The target is a bacterial ThiS family protein: MAHVVFTQQLRRFIETPELDVDAANLRAALDAVFAAHPRLRGYVLDEQGHLRPNVVAFVDGVRSADRAALADPLRPDSRVHVMQALSGG

The starting binder is a nanobody, numbered sequentially rather than by an antibody scheme: DVQLVESGGGLVQPGGSLRLSCAASGFTFSDYYIGWFRQAPGKEREFIGSINGDGSVRFYAVSEKGRFTISRDNSKNTLYLQMNSLRPEDTAVYYCAAVREPPNTEYDYWGQGTLVTVSS

Modelled complex:
Amino acid sequence: MAHVVFTQQLRRFIETPELDVDAANLRAALDAVFAAHPRLRGYVLDEQGHLRPNVVAFVDGVRSADRAALADPLRPDSRVHVMQALSGG
Amino acid sequence: DVQLVESGGGLVQPGGSLRLSCAASGFTFSDYYIGWFRQAPGKEREFIGSINGDGSVRFYAVSEKGRFTISRDNSKNTLYLQMNSLRPEDTAVYYCAAVREPPNTEYDYWGQGTLVTVSS
Repeated sequence: MAHVVFTQQLRRFIETPELDVDAANLRAALDAVFAAHPRLRGYVLDEQGHLRPNVVAFVDGVRSADRAALADPLRPDSRVHVMQALSGG
Repeated sequence: DVQLVESGGGLVQPGGSLRLSCAASGFTFSDYYIGWFRQAPGKEREFIGSINGDGSVRFYAVSEKGRFTISRDNSKNTLYLQMNSLRPEDTAVYYCAAVREPPNTEYDYWGQGTLVTVSS
């Protein structure tokens, strides 16, 4: 299963989501995360379902370039890291 | 009239196994992620795992690694949870829940729960 990890500076919004997901691509993995943690969706995706400008996703250490398709393939041992740039002040 | 009805709970010895069922009606079962949660006395509700509409995507909380298996039978509108190697800390009320595919910002439907007791 692919392992999905979110990095957040604001701990009060949600526990650090960490899931094992049997998904073929990045979009399917993210949708699985949102099925488990629905409130997280608005922090990650915009109204059109695209990655928000302040969000970056990495698949096996490689930045996902297409914010709209999120079609990056996943292997059964893939690691997905999702990062948010949060205002520090 | 949407219903999610859990069954299969009961008293079980440590190290034992149980299979829980969640029967769904009143909506198009195959359009939904369906998953399991549990709540032990005095604790917050905890995500266990879920499965997408056609069963092609399964996902679990890392904490339940390897002991629990989720599956669905869309011809029977039923979700299953196979629990093995049960421990006293698995004692809880187990709930099924449904959310549309693609996911909304909240769960659409919840079951009433089934009690699992693992005696120490």

The site on the target pairs a strand, E18 to V21, and the loop residues D22 and A23 with a helical surface running from D31 to R41. The strand offers backbone for hydrogen bonding, while A32, A35, A36 and P38 make a low, nonpolar patch beside it. All structures and binding outcomes here are a model's predictions about the interface, not measurements.

Round 1 makes R58T/P103F/N104D, and predicted affinity is lower than that of the starting design, our first template. The replacements remove a positive charge from CDR2 and put an aromatic ring and an acid into CDR3. Neither design is placed reliably on the target, so contacts cannot explain the difference.

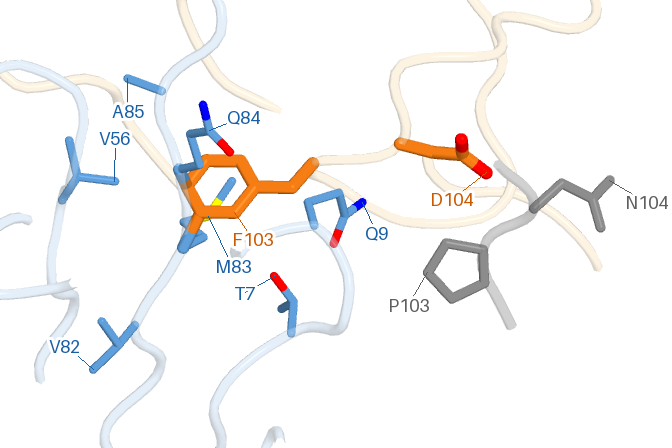
P103F/N104D near target Q9, V82 and M83, with the old binder laid onto the new pose, old side chains in gray, new ones in orange and target residues in blue. Dashes in these pictures mark polar contacts in a single prediction; the text follows the consensus of the predictions, so the two can differ.

In round 2, T105W/Y107M is expected to weaken binding. CDR3 gains a bulky indole at one position and trades a phenol for a flexible thioether at another. Again there is no trustworthy complex to interpret, and the template stays.

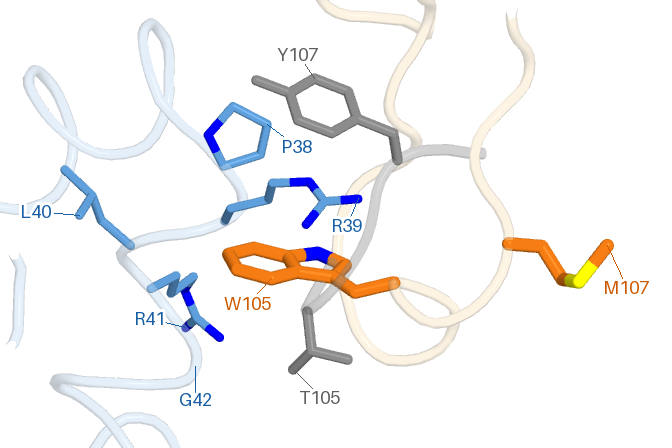
T105W/Y107M near target P38, R39 and R41, with the old binder laid onto the new pose.

With S56T/R58T/V99I in round 3, predicted binding improves greatly, and this variant becomes the template. The nanobody now has a defined position: I99 in CDR3 rests on target A35 and P38, while in CDR2 T58 makes a main-chain hydrogen bond with target D22 and T56 grazes the same residue. Isoleucine's extra carbon plausibly helps it reach a patch whose own side chains are short, though the three replacements cannot be separated here.

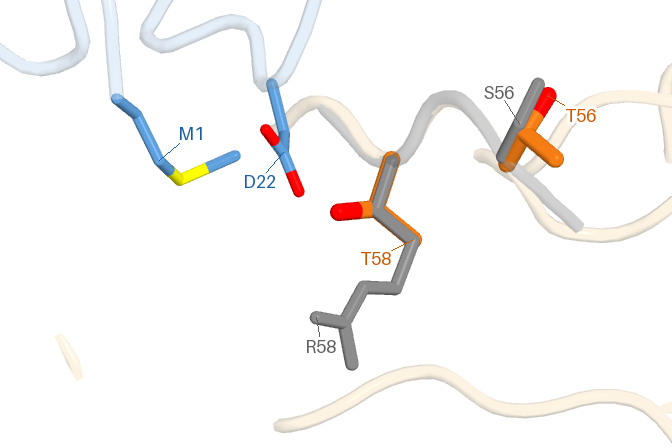
S56T/R58T with target M1 and D22.

If the template takes T56S/V57A/T105D, as in round 4, the complex is predicted to form far less readily. The old contacts are all light: T56 with target D22, V57 with target V21, D22, A23 and A32, and T105 with target P38 and R39. The variant has no dependable placement. Trimming two neighbouring CDR2 side chains may loosen that edge, but such slight contacts hardly explain so large a loss.

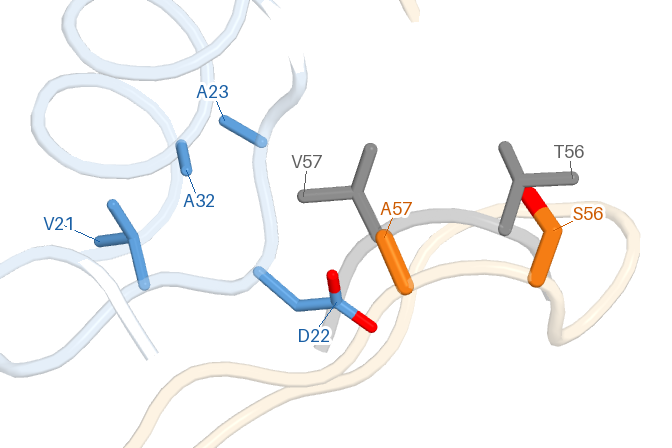
T56S/V57A with target V21, D22, A23 and A32.

Round 5 tries Y33H/F59Y/E106V, and computed affinity is far below the template's. In the template, F59 sits against target V21, A32, A35 and A36, bridging strand and helix, while Y33 lies on target A35 and E106 brushes target P38. The variant cannot be placed with confidence. A hydroxyl at 59 would probably have to shed water among nonpolar groups, and histidine offers less surface than tyrosine.

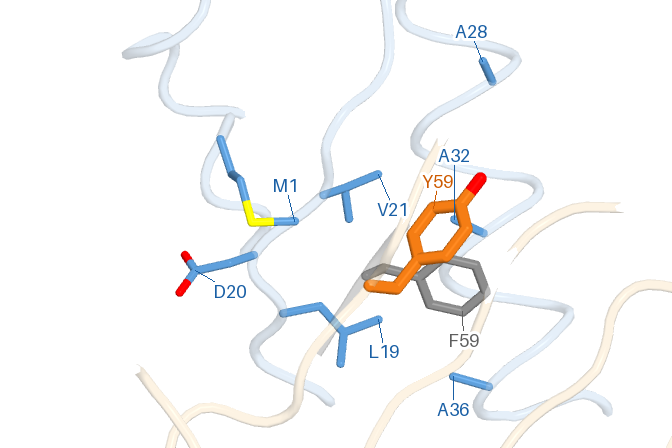
F59Y laid onto the earlier pose, with target V21, A32 and A36.

In round 6, T58Q/I99A is expected to weaken binding severely. The bound arrangement becomes uncertain. Glutamine could in principle keep the backbone bond that T58 makes with target D22, whereas alanine lacks the reach of I99 toward target A35 and P38, so I suspect the truncation more.

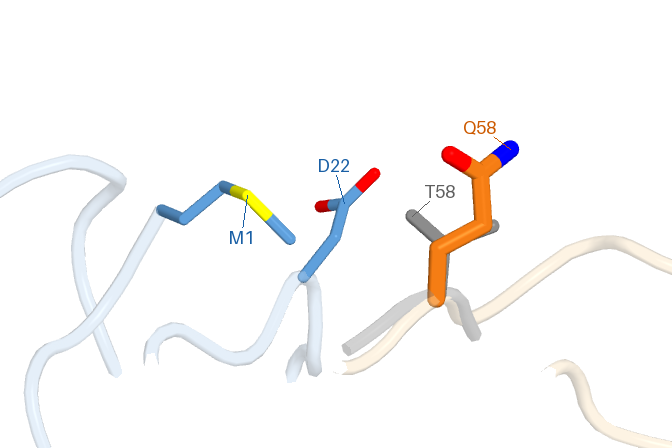
T58Q laid onto the earlier pose, with target M1 and D22.

Modelled binding with F59H/P103R, in round 7, worsens sharply. The template's P103 lays its compact ring against target D31, F34 and A35. Arginine might seem a partner for that aspartate, but it gives up proline's rigidity, and histidine brings polar nitrogens to the nonpolar seat of F59. Either could explain why no convincing complex emerges.

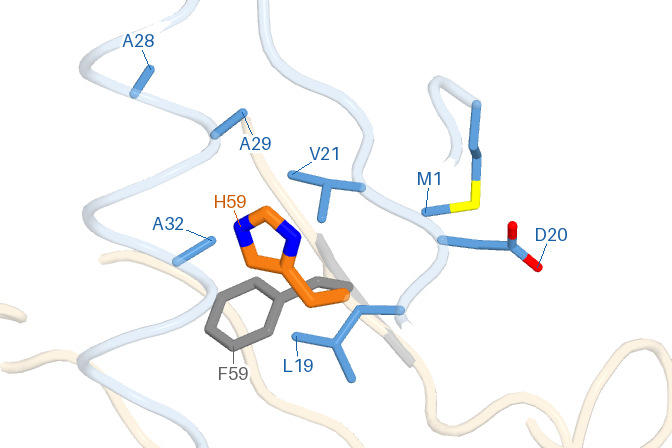
F59H laid onto the earlier pose, with target L19, V21 and A32.

With T105Y/E106L/Y107I in round 8, the complex is expected to form much less readily. Binder T105 and E106 only skim the target around P38, but Y107 covers target A35 and P38 and hydrogen bonds to the A35 backbone. Isoleucine has neither the ring nor the hydroxyl, a likely cost, although the variant's position is too uncertain to confirm it.

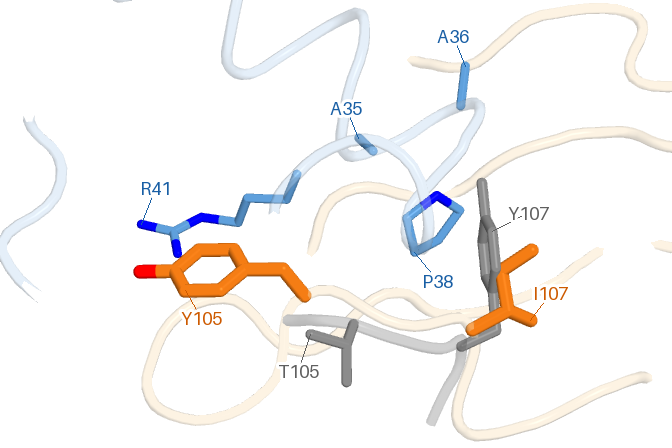
T105Y/Y107I laid onto the earlier pose, with target A35, P38 and R41.

Round 9 makes T56S/T58K/N104S, and predicted affinity is higher, so this is the new template. S56 still grazes target D22, K58 keeps the backbone bond to it, and S104 touches target P38 as lightly as asparagine does. A lysine near that aspartate may help electrostatically, but the unchanged contacts do not account for the gain.

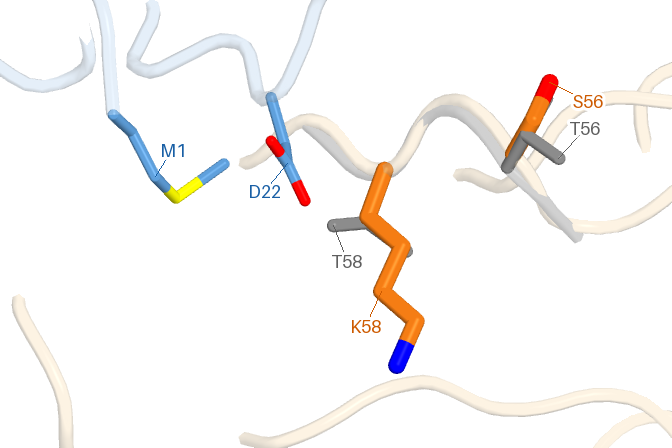
T56S/T58K with target M1 and D22.

In round 10, S56K/V57W/S104M is expected to weaken binding greatly. All three replacements enlarge side chains that make only glancing contacts, and the model no longer settles on a placement. Binder V57 lies close to target V21, D22, A23, A28 and A32, where there may be no room for an indole.

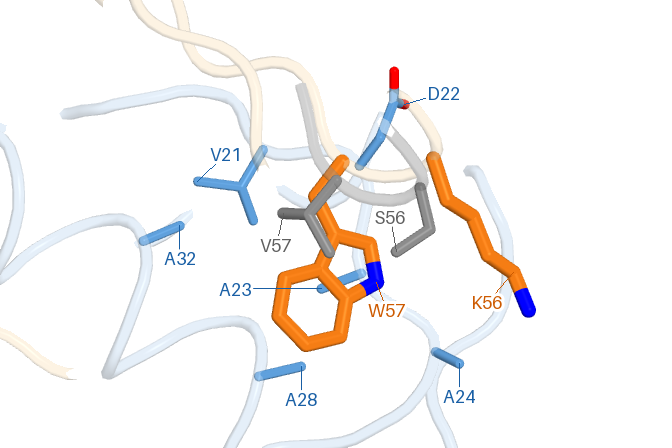
S56K/V57W with target V21, D22, A23 and A28.

Predicted binding with K58R/T105D improves in round 11, and both replacements pass into the template. R58 retains the main-chain bond with target D22, and D105, like threonine, just reaches target P38 and R39. Each new side chain is near an opposite charge, which may help, though no salt bridge is evident. Since T56S and T105D have now both appeared in improved variants, V57A becomes the likeliest cause of the loss in round 4.

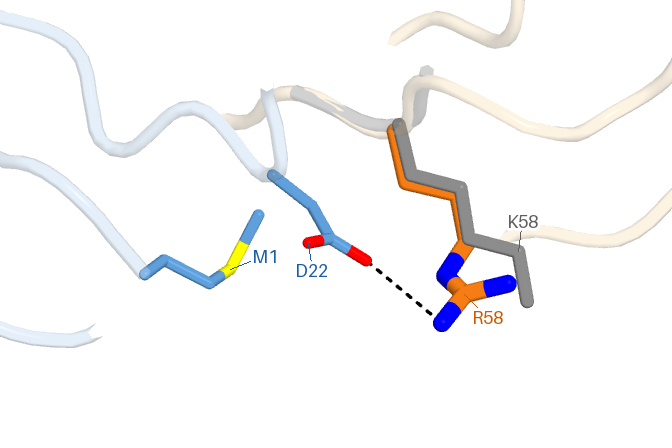
K58R with target M1 and D22.

If the template takes I99L/E106Y/Y107H, as in round 12, the complex is predicted to form far less readily. All three original residues meet target P38, and I99 and Y107 also engage target A35. Leucine branches differently from isoleucine, and histidine may be too short for tyrosine's hydrogen bond. With no reliable structure for the variant, I can only infer that shape and reach matter here.

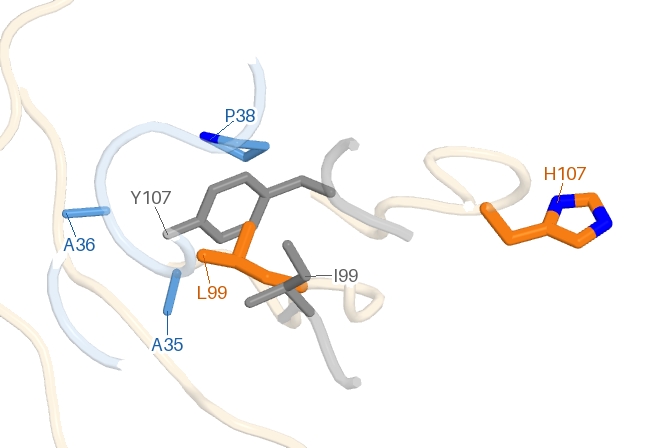
I99L/Y107H laid onto the earlier pose, with target A35, A36 and P38.

Round 13 tries Y33R/R58S/I99Q, and computed affinity is much lower. Binder Y33 and I99 normally converge on target A35, whose methyl group offers nothing to a guanidinium or an amide. That mismatch may be why the placement becomes doubtful, although serine also removes the positive charge near target D22.

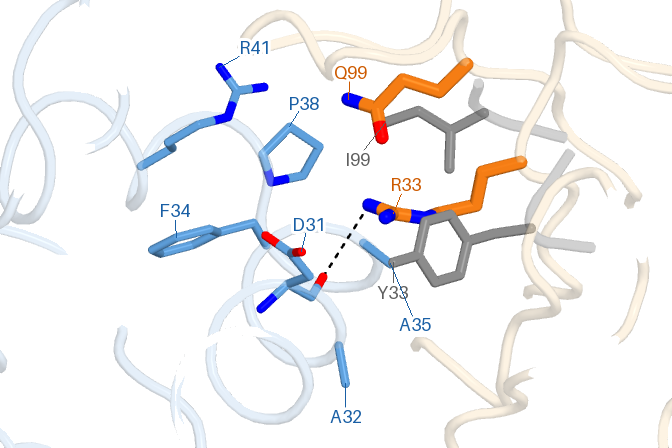
Y33R/I99Q with target D31, A35 and P38.

In round 14, F59M/P103W/D105Q is expected to weaken binding greatly. Here the model gives a rearranged interface. M59 keeps target V21 and A32 but exchanges A35 and A36 for L19 and V33. W103 lies on target R41 instead of D31, F34 and A35, and Q105 grazes only target P38. Elsewhere, binder Y33, F47 and Y107 gain target A32, H37 and A36, respectively. These new contacts apparently do not repay the lost fit around target A35.

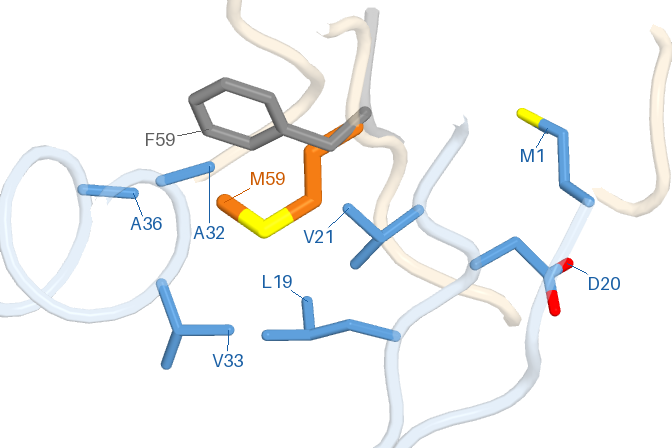
F59M with target L19, V21, A32 and V33.

Modelled binding with Y33S/S56H/I99W, in round 15, worsens sharply. Serine removes the ring that rests on target A35, tryptophan probably overfills isoleucine's place by target A35 and P38, and histidine adds bulk near target D22. No credible complex results, so the ring added at 99 does not seem to compensate for the one lost at 33.

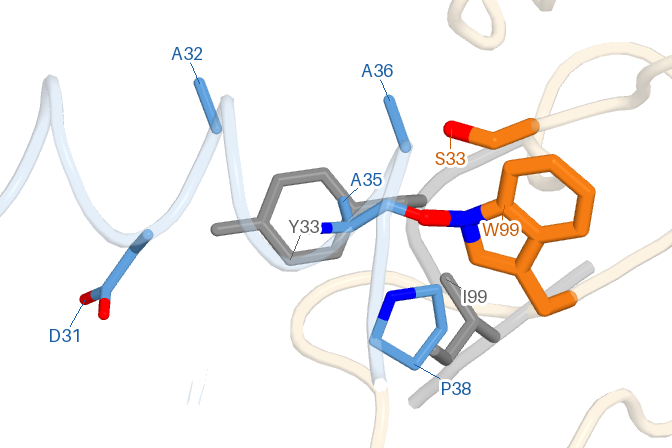
Y33S/I99W with target A32, A35 and P38.

With S56R/F59Y in round 16, the complex is expected to form much less readily. The template's S56 is peripheral, just reaching target D22, while F59 is surrounded by the target's valine and alanines. As in round 5, a variant with tyrosine at 59 has no secure placement. I suspect the hydroxyl, but cannot exclude the long arginine.

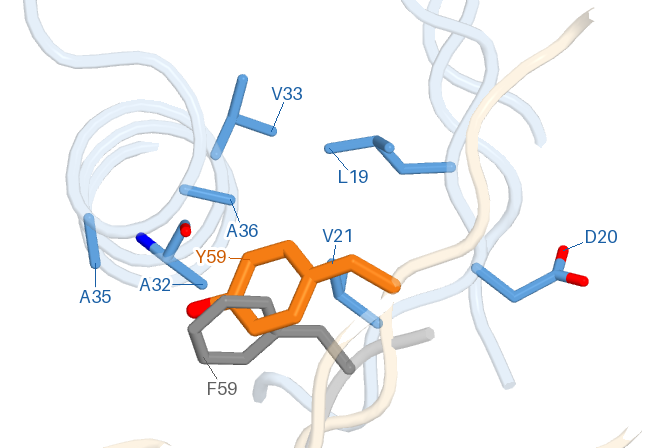
F59Y with target V21, A32, A35 and A36.

Round 17 makes Y33M/F59I/I99W, and predicted affinity is far lower than the template's. All three new side chains are hydrophobic, yet the binding geometry is left unresolved. The originals all meet at target A35, which suggests that their particular arrangement, two flat rings and a compact branched chain, matters beyond hydrophobicity.

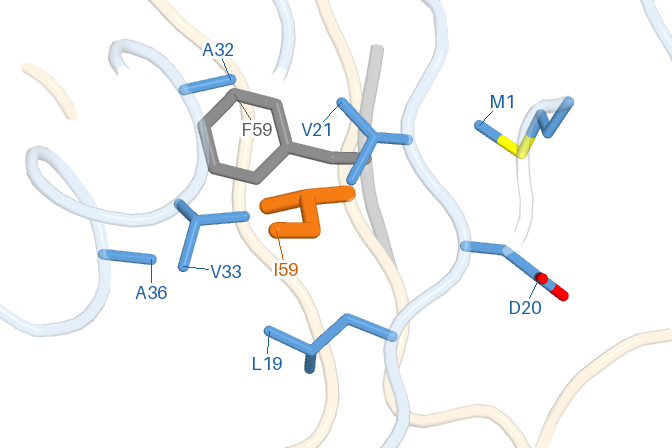
F59I with target L19, V21, A32 and A36.

In round 18, V57L/F59R/Y107I is expected to weaken binding severely. Arginine would put a charge against target V21 and the helix alanines, isoleucine would forfeit tyrosine's hydrogen bond to target A35, and leucine might crowd the target loop at D22 and A23. The variant's position is unreliable, and any of these could contribute.

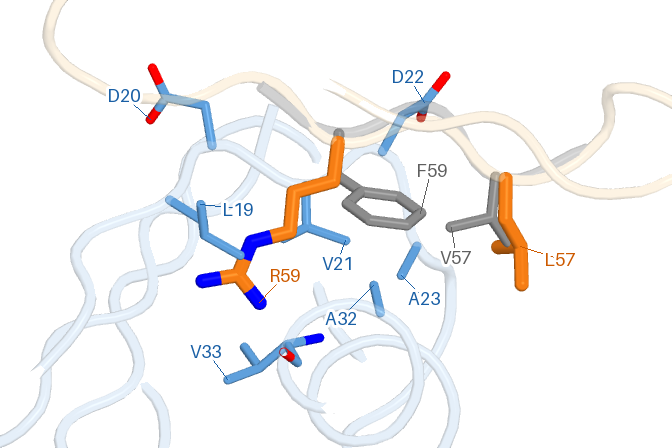
V57L/F59R laid onto the earlier pose, with target V21, D22, A23 and A32.

Predicted binding with Y33M/F59Y worsens greatly in round 19. Methionine takes the ring away from target A35, and tyrosine again adds a hydroxyl between the target's strand and helix. Every variant carrying F59Y loses its defined placement, which is consistent with a strictly nonpolar site, though that replacement is never tested alone.

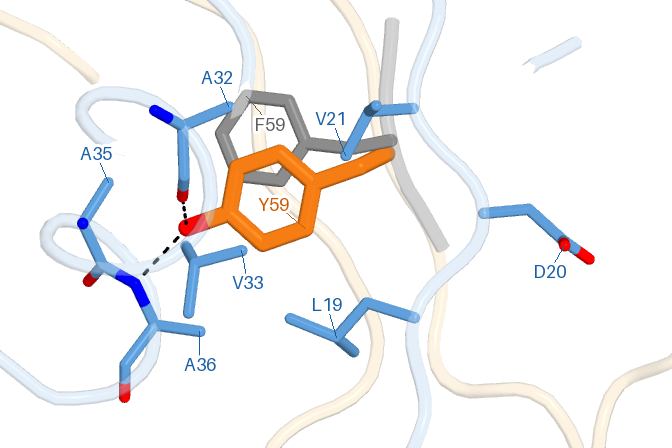
F59Y with target L19, V21, A32 and A35.

The best design overall is the template from round 11: DVQLVESGGGLVQPGGSLRLSCAASGFTFSDYYIGWFRQAPGKEREFIGSINGDGSVRFYAVSEKGRFTISRDNSKNTLYLQMNSLRPEDTAVYYCAAIREPPSDEYDYWGQGTLVTVSS

It differs from the start by V99I/N104S/T105D, since positions 56 and 58 have returned to serine and arginine. It is predicted to bind far better than the start, with moderate confidence in the modelled interface. V99I is the only replacement shared by all the improved designs, making it the likeliest main contributor, although no variant isolates it.

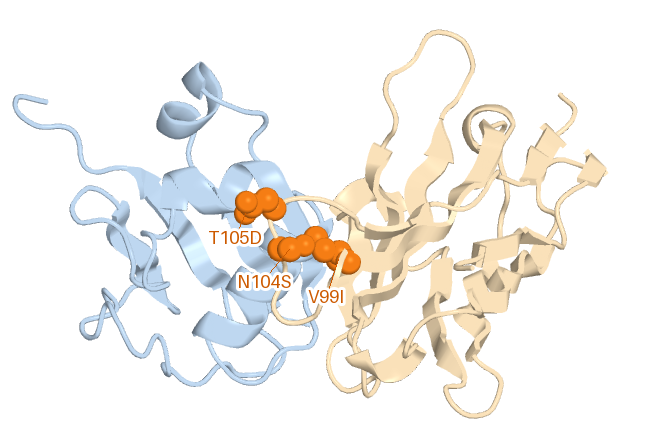
The final complex, with the target in pale blue, the binder in pale orange and side chains that differ from the start as orange spheres.

The predictions favor a binder that fits closely around target A35 and its nonpolar neighbours. That means phenylalanine at 59 between strand and helix, isoleucine at 99 against target A35 and P38, a compact proline at 103, and tyrosines at 33 and 107, the latter hydrogen bonding to the target backbone. Alongside, binder R58, Y60 and V62 make main-chain bonds with target D22, D20 and E18, and binder F47 covers target L19 and A36, though the framework positions among these are never varied. At the rim, the favored combination is valine at 57, small residues at 56 and 104, a positive charge at 58 and, tentatively, aspartate at 105. Judging from replacements made in groups, the things to avoid are polar or charged groups at 59 and 99, changes of size or branching at either, loss of the two tyrosines, and bulky side chains at 56, 57 and 103 to 105.